The starting design is a 67-residue minibinder that lays two helices against a DUF3833 family protein from Erythrobacteraceae. All structures and binding effects described here come from computation, not experiment.

Target: MLFALTTLLAALAPQDLAIQDFDPFMTFSRSPTQVGEPEVVDVGILRGEGRLQFWFRRTVPRPTADGAADGIAEAANVTWTDTRRCPGARDAVVAATQIEPPGIHVPGIPVRPDGSVILSLDGVRYAIRASSHYDSYVGSDIVFESNVGTPLANWVEGSLGVLANCWADEEPLHNLPAEVAVDQPSPE

Starting design: MSEAQKRDIEALQRLVNLLASHIYSRAERAKREGSPESIAKYEELIELAREVRDDYENEIEELEEEQ

Folding the sequences together gives this model.
Amino acid sequence: MLFALTTLLAALAPQDLAIQDFDPFMTFSRSPTQVGEPEVVDVGILRGEGRLQFWFRRTVPRPTADGAADGIAEAANVTWTDTRRCPGARDAVVAATQIEPPGIHVPGIPVRPDGSVILSLDGVRYAIRASSHYDSYVGSDIVFESNVGTPLANWVEGSLGVLANCWADEEPLHNLPAEVAVDQPSPE
Amino acid sequence: MSEAQKRDIEALQRLVNLLASHIYSRAERAKREGSPESIAKYEELIELAREVRDDYENEIEELEEEQ
Repeated sequence: MLFALTTLLAALAPQDLAIQDFDPFMTFSRSPTQVGEPEVVDVGILRGEGRLQFWFRRTVPRPTADGAADGIAEAANVTWTDTRRCPGARDAVVAATQIEPPGIHVPGIPVRPDGSVILSLDGVRYAIRASSHYDSYVGSDIVFESNVGTPLANWVEGSLGVLANCWADEEPLHNLPAEVAVDQPSPE
Repeated sequence: MSEAQKRDIEALQRLVNLLASHIYSRAERAKREGSPESIAKYEELIELAREVRDDYENEIEELEEEQ
């Protein structure tokens, strides 16, 4: 029983459970300009289980000259989590639909009431790329970035805070068999 | 239905619309490419869209049961 069941599980996992079948629908990043590591998070659909579930892949780019494509950096810098194991992660994905994007403004640089120019040269660069529902399912991406103090910045910081203790080395599994995928206790 | 429940349902609807747009645009690209590999990917994307719809419907049912 135990050995045969374990062997069957291993035979199913690599082919049926690959997470990489589809591009992520959202990517966001936090890149401090001075102290700290940049990080990029991809978000995709985690299949199975009868609920909307998502996987997260965190990549920390190497600070070295990455012009030499660096397979070692890829392996060492990737961690994973998902909405089944990380409380609040699903709410973060839902909240992304409410991030206010920048408007199109011509002309103007933001100024304070005293007429001085608002420039944030130091700080943190936040970015997001997401699929968007603009009309008729044509499939538009929205891409924007900001420094600190914006709705995007607040959402990225909040989301990374929710995910902070959830990261692991193991890639999440799609479509697990019921006897393997069900957490304790089952929904009975 | 409470206002909180209504907001949760609306947020899920926006998310599902985003996911559908993502899947549909990928499926259309695969269909245009037309190779046997791209057609197999198209079929998987259609199945993914069905799964997302089913999961959304389960989520809505669960939210309604919380009352």

On the binder's first helix, Leu15, Leu18 and Leu19 cover a hydrophobic surface that includes target Phe25, Ile45, Phe54, Val93 and Val94. Further along, binder His22 hydrogen-bonds to target Ser131 and the backbone of Asp23, while binder Arg26 pairs with the Asp23 side chain. The second helix rests Leu48 and Val52 on target Ile45 and presents acidic side chains to target Arg47, Arg51 and Arg90. Each variant is compared with the parent, the best design up to that point.

## Variant 1

S21A+E44D+D55A is predicted to bind better. Binder Asp44 forms a salt bridge with target Arg47, which the longer glutamate only grazed. Ala21 gives up a hydrogen bond but still lies against target His133. Ala55 likewise loses a hydrogen bond to the backbone of target Arg51, while staying against Arg51 and Leu52. The new salt bridge may help, as may alanine's preference for helices, but the contributions cannot be separated. This variant becomes the parent.

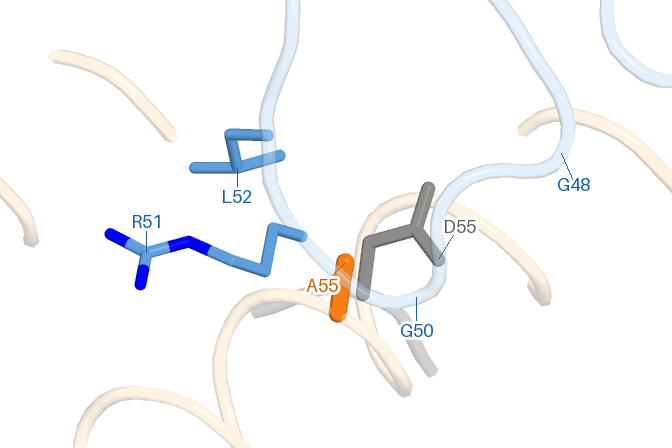
D55A beside target Gly50, Arg51 and Leu52, with the old side chain in gray, the new one in orange and target residues in blue. Each close-up shows one of several predicted models, with close polar atoms joined by dashes; the text counts only contacts that most of the models share.

## Variant 2

N17Q+H22T+A55D is expected to reduce affinity sharply. Binder His22 lay against target Phe25 and hydrogen-bonded to Ser131; the shorter threonine merely touches Ser131. Gln17 finds no lasting partner, Asp55 restores the starting residue, and binder Ile23 and Val52 both leave target Ile45. Losing the histidine ring, which can both pack and hydrogen-bond, is a plausible cause.

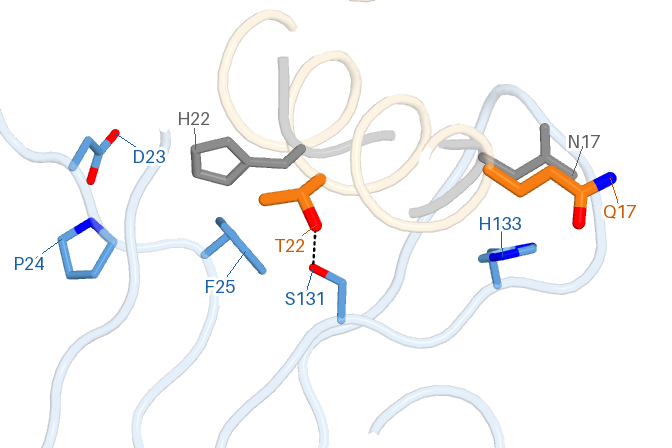
H22T and N17Q near target Asp23, Phe25, Ser131 and His133.

## Variant 3

By the model, A11T+E37Q+E51Q is much less likely to bind. Neutral Gln51 cannot keep the salt bridge that the binder's glutamate made with target Arg47. Thr11 gains contact with target Val94 and a hydrogen bond to Gln98, but nearby binder Leu12 and Leu15 lose touch with target Leu52 and Val93, respectively. Binder position 37 has no steady contact either way. Both the lost charge and the disturbed packing could matter.

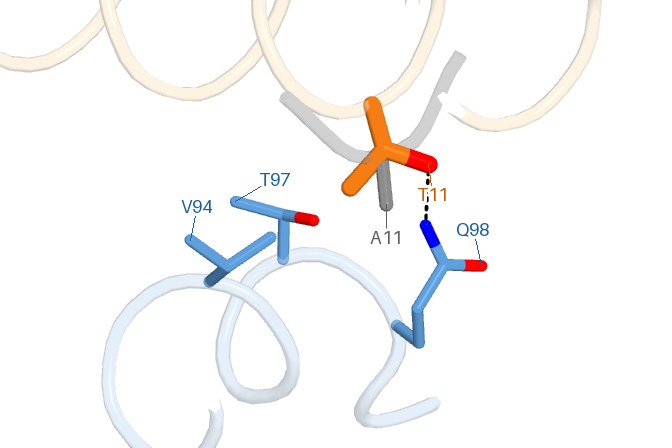
A11T facing target Val94, Thr97 and Gln98.

## Variant 4

L18I+R26L+E59A is predicted to be strongly deleterious. Binder Leu26 still touches target Asp23 but has no charge to pair with it. Ala59 loses the glutamate's salt bridge to target Arg90 and its hydrogen bond to the Leu52 backbone. Ile18 keeps target Ser131 but no longer reaches Phe25. Removing a salt bridge from each helix probably weakens two separate anchors.

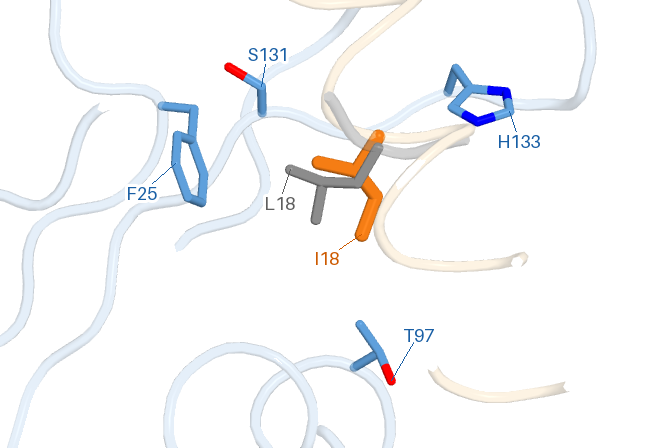
L18I among target Phe25, Thr97, Ser131 and His133.

## Variant 5

L15E+L18A+A21S is predicted to bind far worse. The model cannot place it reliably, so only the parent's contacts offer clues. There, binder Leu15 nestles among target Phe54, Val93, Val94 and Thr97, where a carboxylate would shed water without an obvious countercharge. Ala18 also removes most of a side chain that covered target Phe25 and Ser131. Ser21 simply returns to the starting residue.

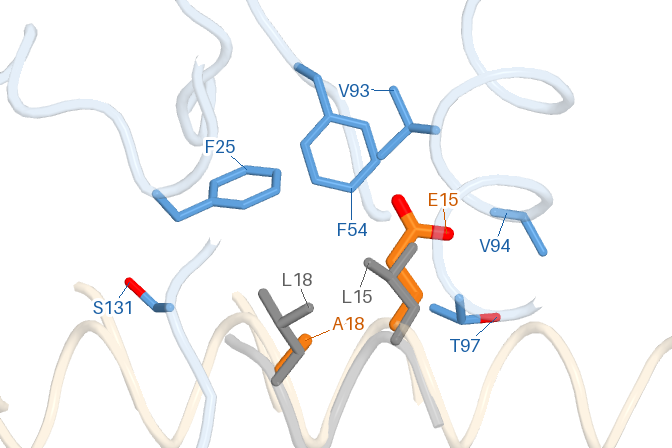
L15E and L18A, overlaid on the parent's pose, near target Phe25, Phe54, Val93 and Val94.

## Variant 6

A large drop in affinity is expected for L19E+D44E+L48M, and its position on the target is uncertain. Binder Leu19 sat on target Phe25, Ile45 and Phe54, nonpolar surroundings poorly suited to glutamate. That mismatch is the likeliest explanation, although the variant also reverts the aspartate paired with target Arg47 and puts a more flexible methionine where leucine met target Ile45 and Arg47.

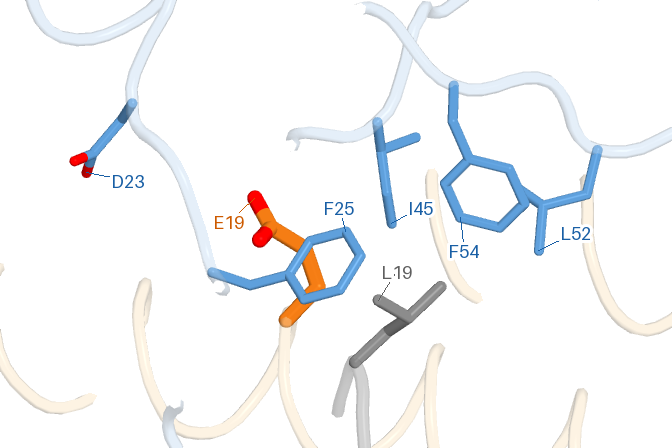
L19E near target Phe25, Ile45, Leu52 and Phe54.

## Variant 7

L12A+L48V+E59A is predicted to be highly deleterious, with no dependable binding arrangement. All three edits shorten contacting side chains. In the parent, binder Leu12 touches target Leu52, Leu48 spans target Ile45 and Arg47, and Glu59 pairs with target Arg90. The smaller residues probably leave gaps. E59A also appears in variant 4, though neither variant tests it alone.

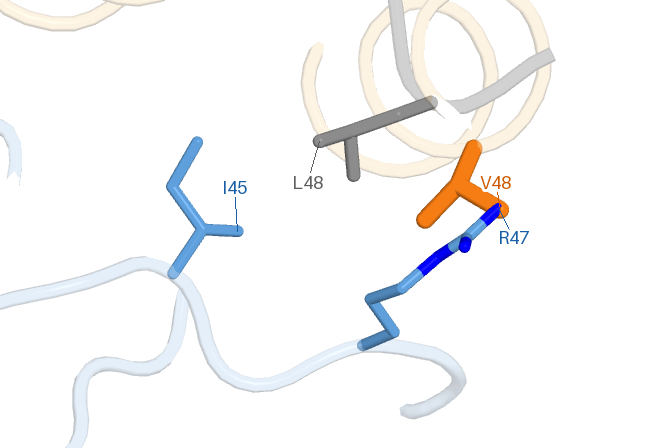
L48V, overlaid on the parent's pose, beside target Ile45 and Arg47.

## Variant 8

L18I+N58S+E59D is expected to enhance affinity. Binder Asp59 keeps the salt bridge to target Arg90 and the hydrogen bond to the Leu52 backbone, and adds a salt bridge to Arg51. The shorter acid appears well placed to serve both arginines. Ser58 settles against target Arg51, whereas asparagine only brushed Gly50.

Ile18 again loses target Phe25. Its tolerance here suggests that the edits at binder positions 26 and 59 drove the decline in variant 4. All three new edits are carried forward into the parent.

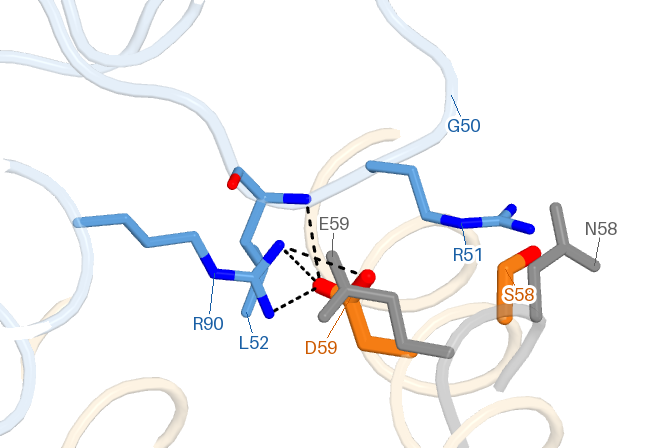
E59D and N58S beside target Gly50, Arg51, Leu52 and Arg90.

## Variant 9

I46L+R53K+S58N is predicted to be neutral. Binder positions 46 and 53 make no lasting contact before or after their conservative edits. Asn58 stays against target Arg51 and adds a hydrogen bond to the Gly50 backbone, without evident benefit. Serine therefore seems unlikely to explain the gain in variant 8. The parent is retained.

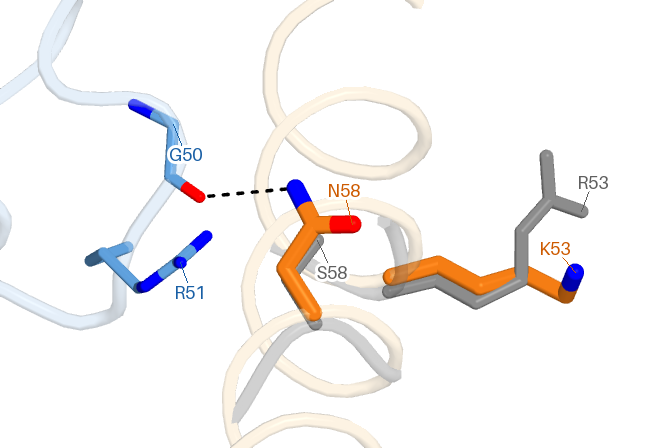
S58N and R53K, shown with target Gly50 and Arg51.

## Variant 10

The model finds R26L+E47Q+D59A far less likely to bind and settles on no convincing placement. In the parent, binder Arg26 pairs with target Asp21 and Asp23, and binder Asp59 with target Arg51 and Arg90. Leucine and alanine can supply none of these salt bridges. Binder Glu47 hardly meets the target, so the result echoes variant 4 in pointing to the two charged anchors.

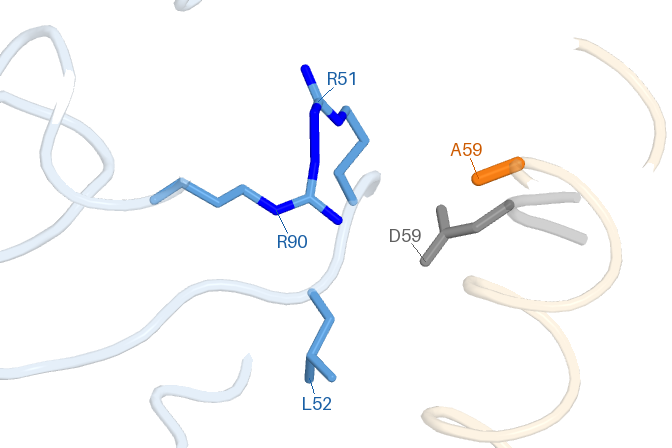
D59A near target Arg51, Leu52 and Arg90.

## Variant 11

L15Y+A55I+S58N is predicted to bind much worse, and no reliable complex emerges. Tyrosine may be too large for the space binder Leu15 fills among target Phe54, Val93, Val94 and Thr97. Branched Ile55 may similarly crowd target Arg51 and Leu52, which alanine already touches. Since S58N is tolerated in variant 9, these two enlargements are the stronger suspects.

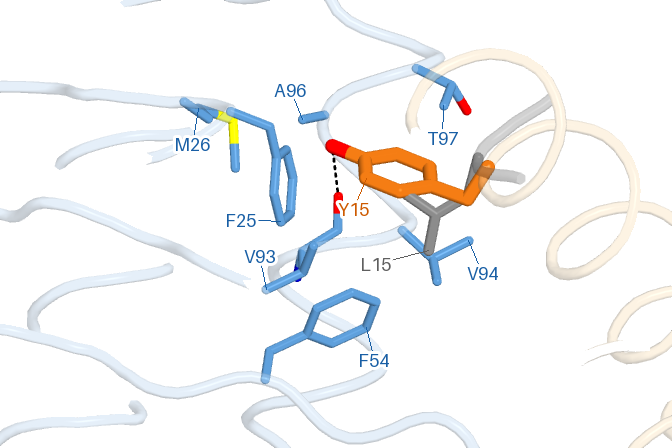
L15Y among target Phe25, Phe54, Val93, Val94 and Thr97.

## Variant 12

R14Q+A21I+R26Y is expected to reduce affinity greatly, and the model cannot position it with confidence. Tyrosine at binder position 26 lacks the positive charge that suited target Asp21 and Asp23. Ile21 adds bulk where alanine met target His133, and Gln14 shortens a side chain that rested on target Thr97. Every variant lacking Arg26 has fared badly, though always alongside other edits.

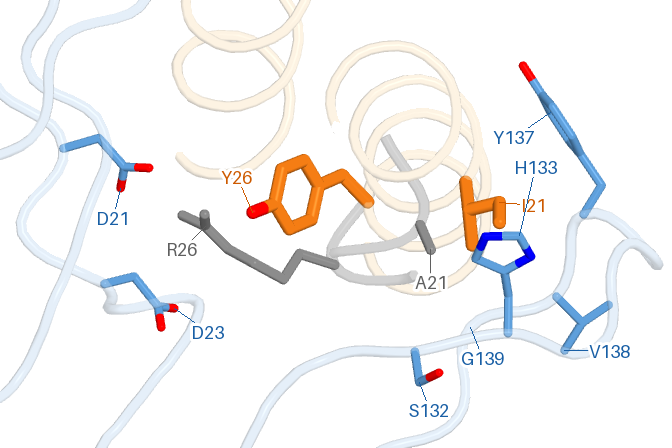
A21I and R26Y, overlaid on the parent's pose, near target Asp21, Asp23, His133 and Tyr137.

## Variant 13

Predicted binding is essentially unchanged by R14K+I18L+E47Q. Binder Lys14 lies on target Thr97 as arginine did, Leu18 regains target Phe25, and Gln47 remains at the fringe of target Arg47. Leucine and isoleucine thus seem interchangeable at position 18. Together with variant 9, this leaves E59D as the likeliest source of the gain in variant 8. The parent stays the same.

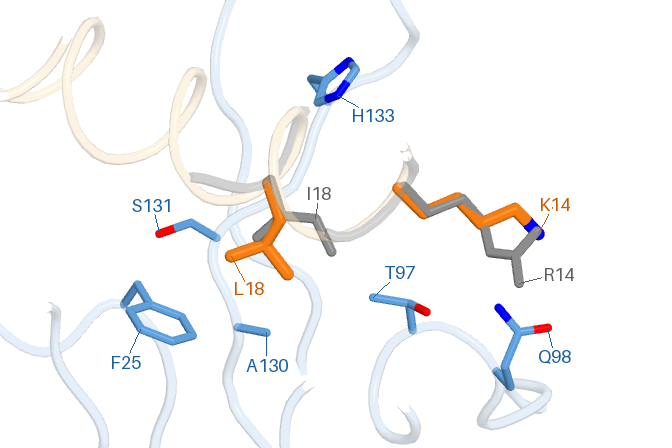
I18L and R14K near target Phe25, Thr97, Ser131 and His133.

## Variant 14

I18V+L19F+V52I is predicted to be severely deleterious, with no well-defined fit, although every edit preserves hydrophobicity. Phenylalanine brings a rigid ring to where binder Leu19 met target Phe25, Ile45 and Phe54. Ile52 adds further bulk beside target Ile45, while Val18 shortens the side chain facing target Ser131. This surface probably selects for shape as well as nonpolar character.

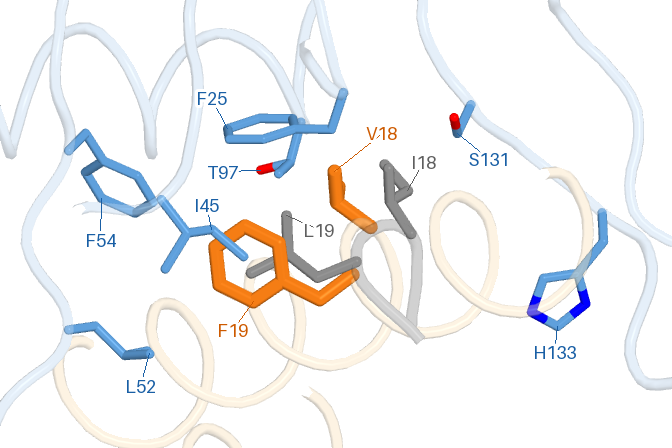
L19F and I18V near target Phe25, Ile45, Phe54 and Ser131.

## Variant 15

By the model, L48G+Y56L+D59R is much less likely to bind, and its placement is unresolved. Arginine at binder position 59 would put a positive charge beside target Arg51 and Arg90, turning attraction into likely repulsion. Gly48 removes the side chain covering target Asp21, Ile45 and Arg47 and may loosen the helix. Leu56 replaces a ring that rested on target Leu52. Any of these could contribute.

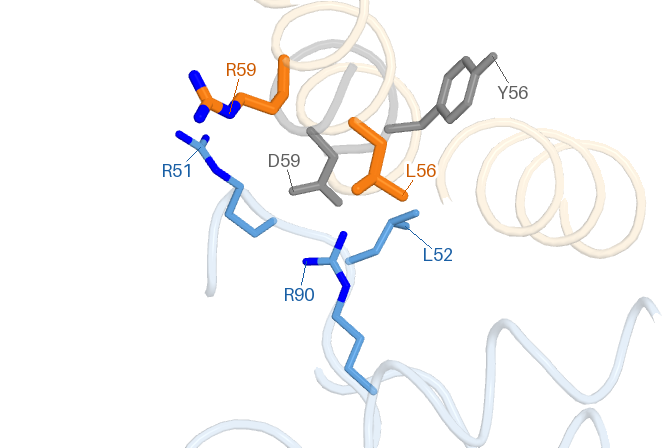
D59R and Y56L, overlaid on the parent's pose, near target Arg51, Leu52 and Arg90.

## What the predictions favor

The best design overall is variant 8, which carries L18I+S21A+E44D+D55A+N58S+E59D relative to the start. It is predicted to bind better than the starting design, and its interface is modelled with confidence.

Final design: MSEAQKRDIEALQRLVNILAAHIYSRAERAKREGSPESIAKYEDLIELAREVRDAYESDIEELEEEQ

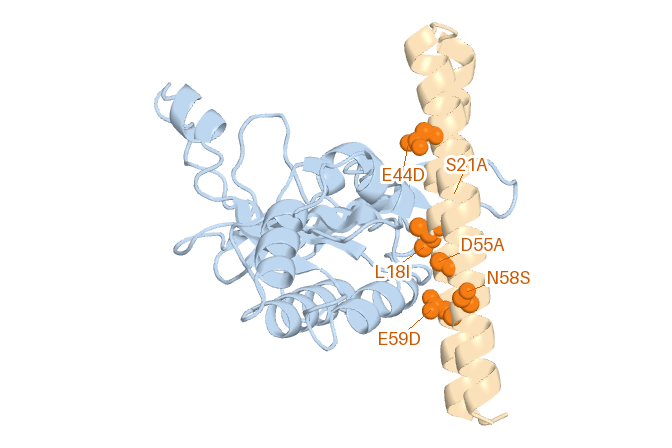
The final complex, with the target in pale blue, the binder in pale orange and side chains that differ from the start as orange spheres.

The predictions favor a closely fitted hydrophobic center with complementary charges around it. Because edits were made in groups, the preferences at single positions remain inferences. The center suits leucine at binder positions 15, 19 and 48, leucine or isoleucine at 18, and valine at 52, together covering the target surface around Phe25, Ile45, Phe54 and Val94. Binder His22 adds packing and hydrogen bonds, while alanine serves at 21 and 55.

Around this center, the model favors binder Arg26 facing target Asp21 and Asp23, binder Asp44 and Glu51 facing target Arg47, and an acid at binder position 59, preferably aspartate, between target Arg51 and Arg90. Binder positions 14, 46, 47, 53 and 58 appear to accept conservative edits. The changes to avoid are charges or aromatic rings at binder positions 15 and 19, shrinking Leu48 or His22, bulky side chains at 21 and 55, and neutralizing or reversing the charged anchors.